Side-chain swaps in a minibinder against a bacterial ABM domain-containing protein

The target is a bacterial ABM domain-containing protein.

Target sequence: MSIGRVTVLEFQSPEDVDAAEAYYEKIRDQAFPTLELVLNIRTGPTSLMSIATYPSYDAAARNLPARQVFQKEVRARVTDTFYHEGDITYFFQNAVPVVEKERQP

Starting binder sequence: QLEELVDAFLEKIEEIMKQNDNLTGREAVAADNSQDSMENLRERVRNGDIDDARARRKLARNFRLFMEIFGGDGEELFYLFLFV

Co-folded model of the target and the binder:
């Protein structure tokens, strides 16, 4: 069963959110090889909610050393953290993005 | 006082990670989350960047999440936190 990891971060500034996301994008493929999907949601000017999915808790656990490196690298930018995990019991993604198409049949 | 409670929680997390080389993936993820959250809280408490009431709520919330996964292993800390 795939799992989701919810990460809520508060940052010192909007620029710190940008920097943290840029760093994540730079290292993502090398650091987190078991990642299936990640969604970042700016819930405020200095607030970020990230939802990352993995095929299992064991798959997520294999990336923990790299996650610790990421956490240490961004720690000075972050003022608050909250983490939560659970089984993904429902998932749907539209095959054709609505925004990219003028009309659908 | 508050810093001492955060330190005690961190010591228990480290003990669990060290003592249980056979942690399940879920336990490993939970321990890592607790460690990072409490290290962040400890820094904020040390620097005076968080008021006492908010810090105590974060400590209690994180301990509750920890106990959902590690119940018996965290039981010795449970009684300490009841009096905070």
């Amino acid at each position: 069963m795939s799992i989701g990891r919810v990460t809520v971060l508060e940052f010192q500034s909007p620029e710190d959110v940008d920097a943290a996301e840029a760093y994540y994008e730079k290292i993502r493929d090398q650091a987190f090889p078991t990642l299936e999907l990640v969604l970042n949601i700016r819930t405020g000017p200095t607030s970020l909610m990230s939802i990352a999915t993995y095929p299992s808790y064991d798959a997520a656990a294999r990336n923990l050393p790299a996650r610790q490196v990421f956490q240490k690298e961004v720690r000075a930018r972050v003022t608050d953290t909250f983490y939560h995990e659970g089984d993904i019991t429902y998932f749907f993604q539209n095959a054709v993005p609505v925004v990219e198409k003028e009309r659908q049949p | 006082q508050l810093e001492e409670l955060v330190d005690a929680f961190l010591e228990k997390i480290e003990e669990i990670m060290k003592q249980n080389d056979n942690l399940t993936g879920r336990e490993a993820v939970a321990a890592d989350n607790s460690q990072d959250s409490m290290e962040n809280l400890r820094e904020r408490v040390r620097n005076g960047d968080i008021d006492d009431a908010r810090a105590r709520r974060k400590l209690a919330r994180n301990f509750r999440l920890f106990m959902e996964i590690f119940g018996g292993d965290g039981e010795e800390l449970f009684y300490l936190f009841l009096f905070v």

Every structure and outcome below is computed, not measured, and each change in binding reflects how a prediction rates the mutant's interface.

The first mutant carries R26->S, in the binder's second helix, where the arginine rests against target Y57. The swap is predicted to be harmful, so the starting design remains the baseline. Serine still touches Y57, and the contacts alone do not explain the loss, although a short side chain may cover the ring less well.

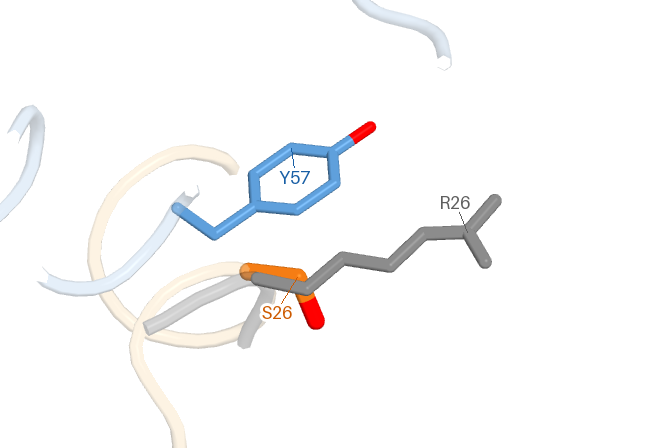
R26->S beside target Y57, with the old side chain in gray, the new one in orange and the target in blue. In every panel, a dashed line is a polar contact in that particular model; the text goes by what most predictions agree on, which may be fewer bonds.

The next mutant combines R26->I, D32->E, N33->H and K58->R. In the baseline binder, R26 touches target Y57, D32 meets L64, R67 and Q68, N33 hydrogen-bonds to R5, R67 and E85, and K58 forms a salt bridge with D80. The modelled interface deteriorates sharply, and the swaps are dropped. The binder can no longer be placed reliably. Histidine may disrupt the asparagine's hydrogen bonds, but no single swap can be blamed.

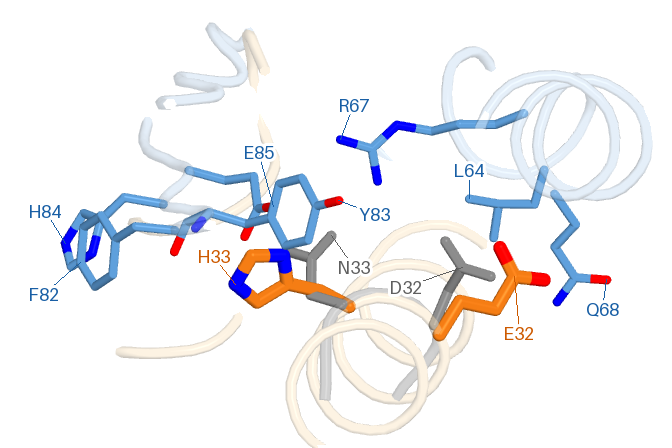
N33->H and D32->E laid onto the baseline pose, near target L64, R67, Q68, Y83 and E85.

V29->L and N33->D alter neighbouring turns of the second helix. The valine touches target E85, while the asparagine lies against Y83 and bonds to R5, R67 and E85. This mutant is expected to be a stronger binder and becomes the baseline. Leucine reaches further, adding target Y57, A60, A61 and L64, and aspartate forms salt bridges with R5 and R67. Better nonpolar packing and charge pairing together probably outweigh the like charge now close to E85.

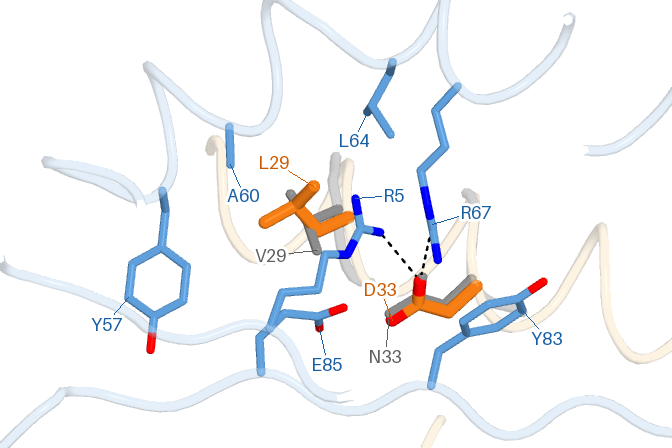
V29->L and N33->D among target R5, Y57, A60, L64, R67, Y83 and E85.

D32->Q neutralizes a binder side chain that touches target L64, pairs with R67 and hydrogen-bonds to Q68. The swap is predicted to be harmless but brings no gain, and the baseline stands. Glutamine keeps L64 and Q68. Binder D36 takes over the salt bridge to R67, giving up its bonds to R75 and Y83, so the rearrangement may simply balance out.

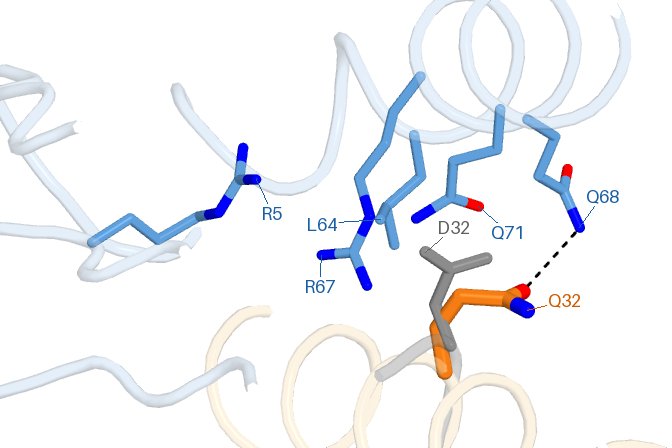
D32->Q with target R5, L64, R67, Q68 and Q71.

Further along the helix, N40->V replaces an asparagine that only grazes target V78, T79 and D80. The modelled interface improves, and the valine is carried forward. It settles against target R75 and T79. A compact nonpolar group probably suits the carbon-rich parts of these side chains better than an amide with no steady hydrogen-bond partner.

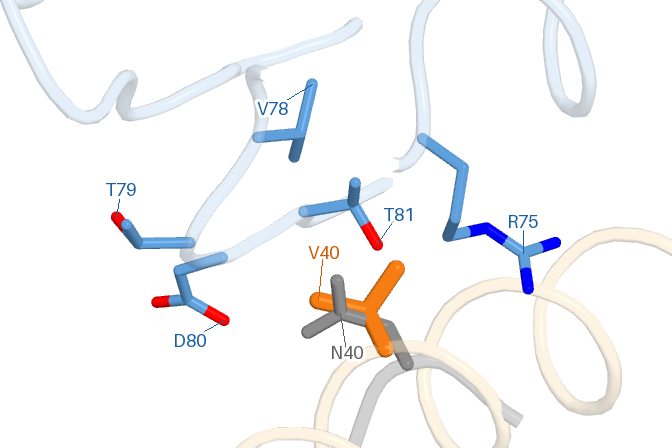
N40->V beside target R75, V78, T79, D80 and T81.

D36->F comes together with L65->S and E68->R in the third helix. Binder D36 touches target Q71, pairs with R75 and bonds to T81 and Y83; L65 rests on F82, and E68 has no steady partner. The combination is predicted to be helpful and becomes the baseline. Phenylalanine lies across target Q71, R75 and T81, while serine keeps only a faint contact with F82. Binder R68 and R26 both gain salt bridges to target E85, and binder R61 gains one to D80. The ring's packing and the new charge pairs are both plausible contributors.

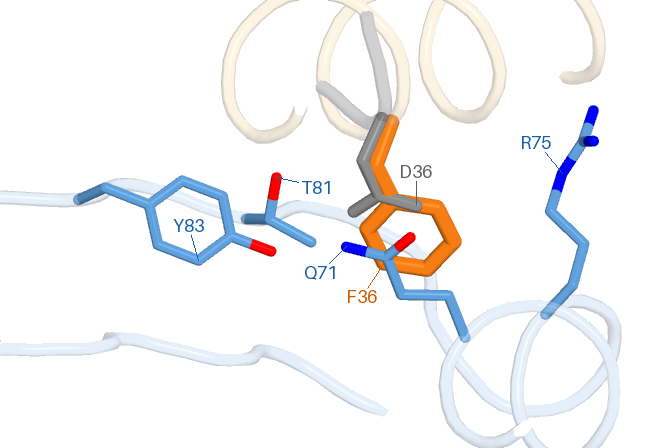
D36->F with target Q71, R75, T81 and Y83.

Another mutant joins G25->A, D32->Q and K58->S. The binder's glycine makes a backbone hydrogen bond to target D58, its aspartate meets L64, R67, Q68 and Q71, and its lysine pairs with D80. The result is expected to be a much weaker binder and is set aside. No dependable pose emerges. Since D32->Q was tolerated on an earlier baseline, suspicion falls on crowding at position 25 or the loss of the lysine's charge.

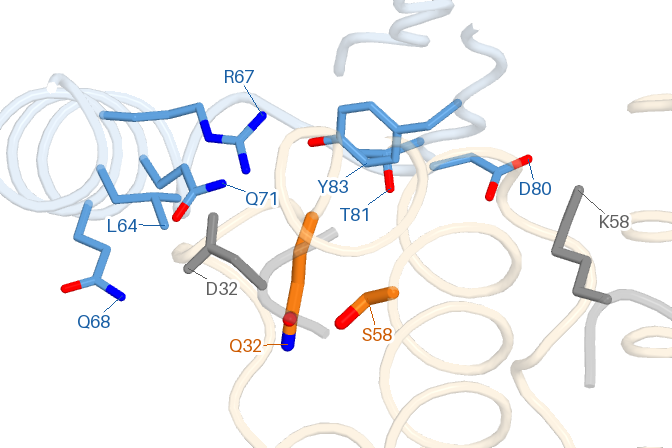
D32->Q and K58->S laid onto the baseline pose, near target L64, R67, Q68, Q71 and D80.

R26->M, L29->W, D32->S and F36->H all lie along the second helix. Binder R26 meets target Y57 and E85, L29 sits among R5, Y57, A60, A61 and L64, D32 pairs with R67, and F36 covers Q71, R75 and T81. The modelled interface deteriorates, leaving the baseline as it is. Methionine and serine cannot keep the salt bridges, tryptophan gains target N63 but leaves Y57, and histidine retains only Q71. Lost charge pairs and thinner coverage may share the blame.

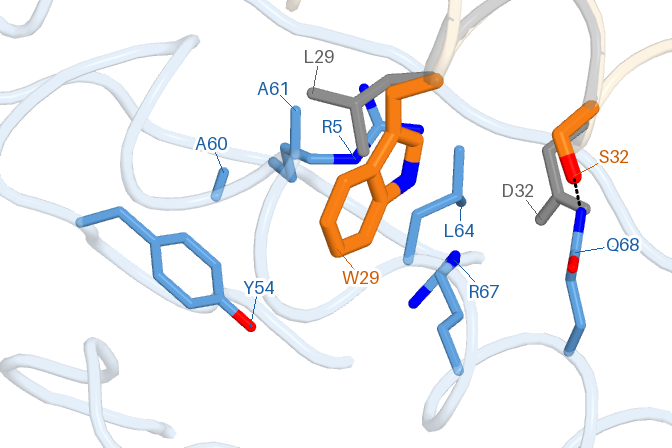
L29->W and D32->S with target R5, A60, A61, L64, R67 and Q68.

R26->M next appears with D33->E, F36->L and V40->L. The baseline's R26 pairs with target E85 and its D33 with R5 and R67, while F36 lies over Q71, R75 and T81, and V40 against V78 and T79. These swaps are predicted to be very harmful and are not kept. Yet glutamate preserves the salt bridges, L36 has the same neighbours as the ring, and L40 touches more of the target than valine did. Binder position 26 loses E85, and binder R44 its bond to the T79 backbone. The contacts hardly explain so large a drop, though longer side chains at 33 and 40 might push the helix out of position.

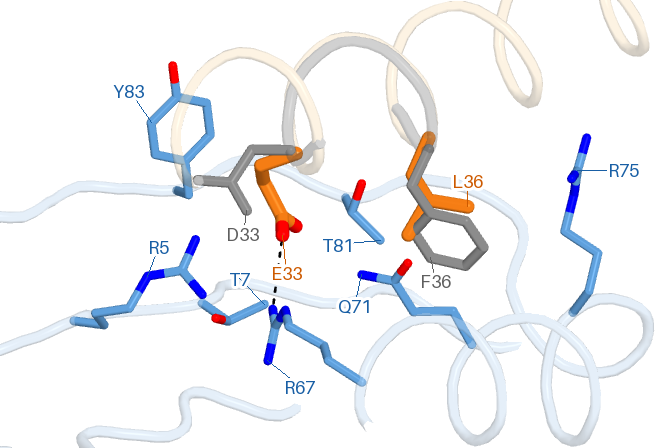
D33->E and F36->L with target R5, R67, Q71, R75, T81 and Y83.

D32->S and S37->I replace the binder aspartate that pairs with target R67 and a serine that hydrogen-bonds to T81. The predicted effect is neutral, so the baseline stays. S32 keeps L64 and Q68, and isoleucine spreads over target T81, F82 and Y83. This extra packing may offset the lost polar contacts, which include the salt bridge from binder R61 to target D80.

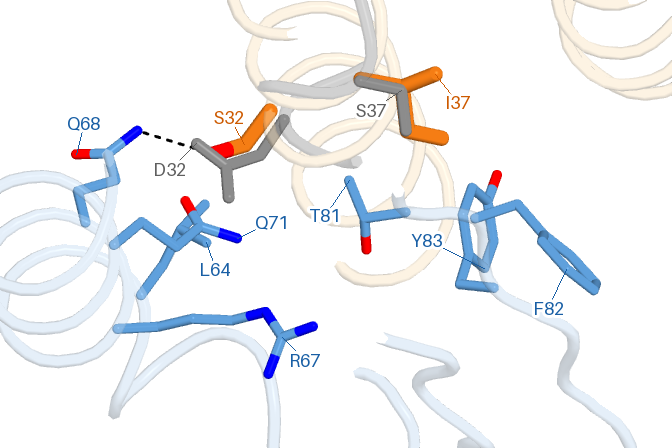
D32->S and S37->I with target L64, R67, Q68, T81, F82 and Y83.

E43->D shortens a binder glutamate that only brushes target R75. The modelled interface is about as good as before, and the swap is not adopted. Aspartate does form a salt bridge with R75, but such a pair may earn little if water competes for both charges.

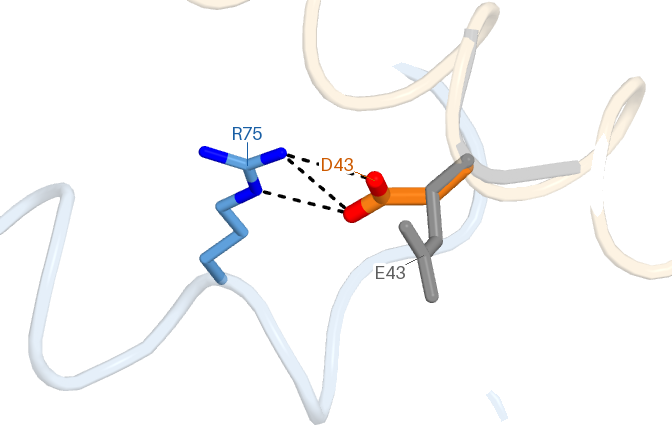
E43->D beside target R75.

G25->E, R26->E, L29->F and R61->M span both contacting helices. Binder G25 bonds to target D58, R26 pairs with E85, L29 nestles by Y57 and L64, and R61 engages D80, T81 and F82. This mutant is expected to be a far weaker binder and is discarded. Its position on the target is uncertain. Repulsion is a reasonable guess, because the swaps put acids where the binder faced D58 and E85 and also remove a positive partner for D80.

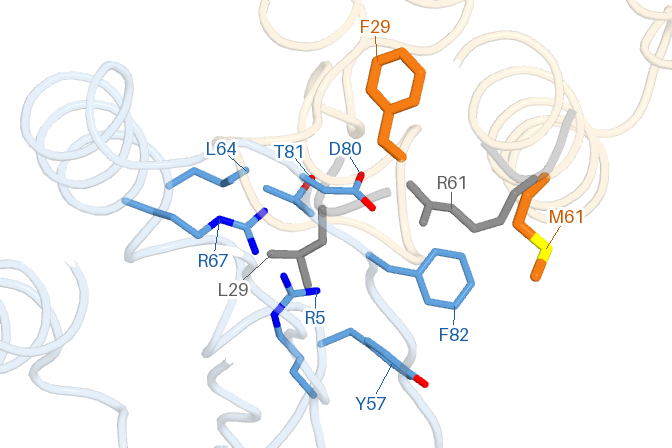
L29->F and R61->M laid onto the baseline pose, near target Y57, L64, D80, T81 and F82.

D32->V, S37->N and R68->A change the binder residues that pair with target R67, hydrogen-bond to T81 and pair with E85, respectively. The set is predicted to be strongly harmful, and the baseline is retained. There is no trustworthy pose to inspect. Neither valine nor alanine can make side-chain hydrogen bonds or salt bridges, so several polar links may be lost at once.

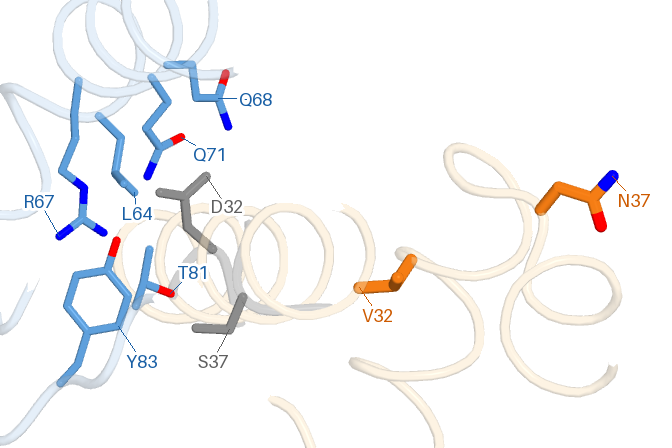
D32->V and S37->N laid onto the baseline pose, near target L64, R67, Q68, Q71, T81 and Y83.

D32->Y is paired with R61->A. The aspartate sits among target L64, R67, Q68 and Q71, and the arginine pairs with D80, bonds to the T81 backbone and leans on F82. The modelled interface deteriorates severely, and neither swap is kept. With no settled arrangement, the cause is open: tyrosine may be too bulky, and alanine is too short to replace the arginine's contacts.

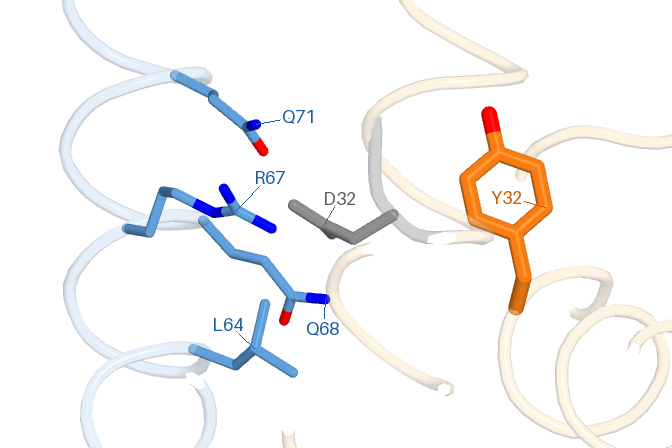
D32->Y laid onto the baseline pose, near target L64, R67, Q68 and Q71.

G25->A and D32->Q return, now with R54->A. Binder G25 bonds through its backbone to target D58, D32 pairs with R67, and R54 has no lasting target contact. The mutant is expected to be a much weaker binder and is dropped. Again the binder cannot be placed with confidence, this time with K58 intact. That points toward G25->A, whose methyl group may obstruct the close approach to D58.

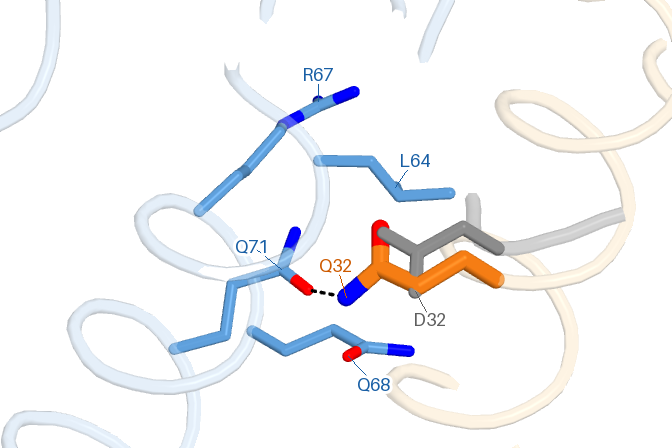
D32->Q with target L64, R67, Q68 and Q71.

D33->Q and F36->H replace the binder aspartate between target R5 and R67 and the ring over Q71, R75 and T81. The pair is predicted to be harmful, so the baseline holds. Glutamine keeps target Y83 but loses both salt bridges, and binder D32 also lets go of R67. Histidine once more reaches only Q71. The likely cost is a mix of unpaired target arginines and lost packing.

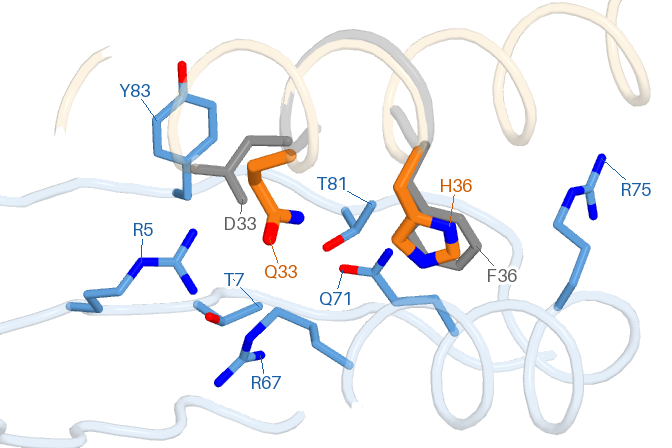
D33->Q and F36->H with target R5, R67, Q71, R75, T81 and Y83.

D32->Q and K58->S are combined with I69->V and, in the fourth helix, L80->Q. Binder D32 pairs with target R67 and K58 with D80, while I69 skims E85 and L80 makes no steady contact. The modelled interface improves, and this mutant becomes the baseline. Q32 lies against target L64 and Q68 and hydrogen-bonds to Q71 and the L64 backbone. S58 bonds to target D80, binder A30 gains Y83, and V69 and Q80 remain largely uninvolved. The helices may seat better, though no one swap can be credited. Because D32->Q and K58->S are tolerated together here, G25->A looks still more likely to explain their earlier failure.

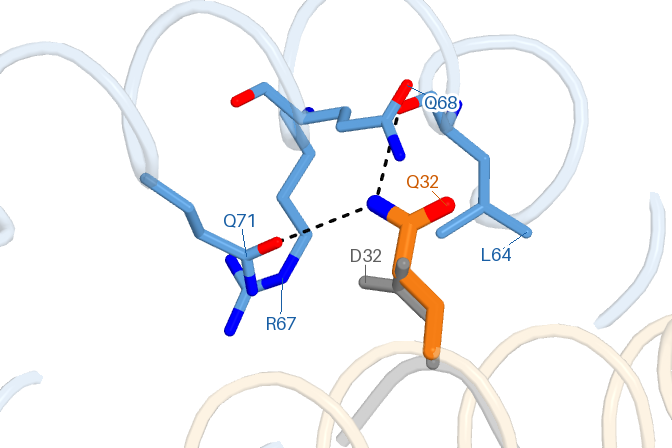
D32->Q with target L64, R67, Q68 and Q71.

This last baseline is the best design, and it is expected to be a much stronger binder than the start. It carries V29->L, D32->Q, N33->D, D36->F, N40->V, K58->S, L65->S, E68->R, I69->V and L80->Q.

Final binder sequence: QLEELVDAFLEKIEEIMKQNDNLTGREALAAQDSQFSMEVLRERVRNGDIDDARARRSLARNFRSFMRVFGGDGEELFYQFLFV

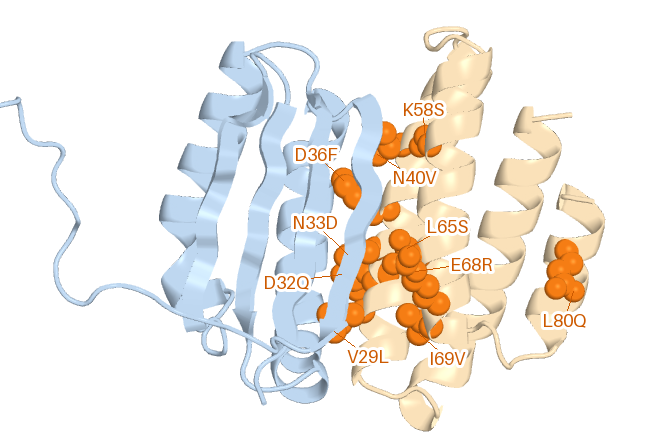
The whole final complex, with the target in pale blue, the binder in pale orange and the side chains that differ from the start as orange spheres.

The predictions favor a binder whose second helix carries most of the interface, with nonpolar side chains of the right size. These are leucine at 29 against target Y57, A60, A61 and L64, phenylalanine at 36 over Q71, R75 and T81, and valine at 40 by V78 and T79. Of these, only the valine's benefit is shown by a lone swap.

Among polar positions, the models favor arginine at 26 for target Y57 and E85, and aspartate at 33 for R5 and R67. Position 32 needs no charge, and a hydrogen-bonding glutamine serves well. Binder E39 and E43 pair with target R75, and binder R44 bonds to the T79 backbone. The third helix follows the target's strand from D80 to Y83 through S58, R61, N62 and S65. Binder R68 is retained, although its salt bridge is absent from the final model.

The predictions argue for keeping glycine at 25, since every mutant that replaces it fares far worse, though always alongside other swaps. They disfavor serine at 26 and, with the same caveat about combined swaps, acids facing target D58 and E85, histidine at 36, larger side chains than aspartate at 33, and removal of binder R61. An added contact or salt bridge is not enough on its own to improve the modelled interface.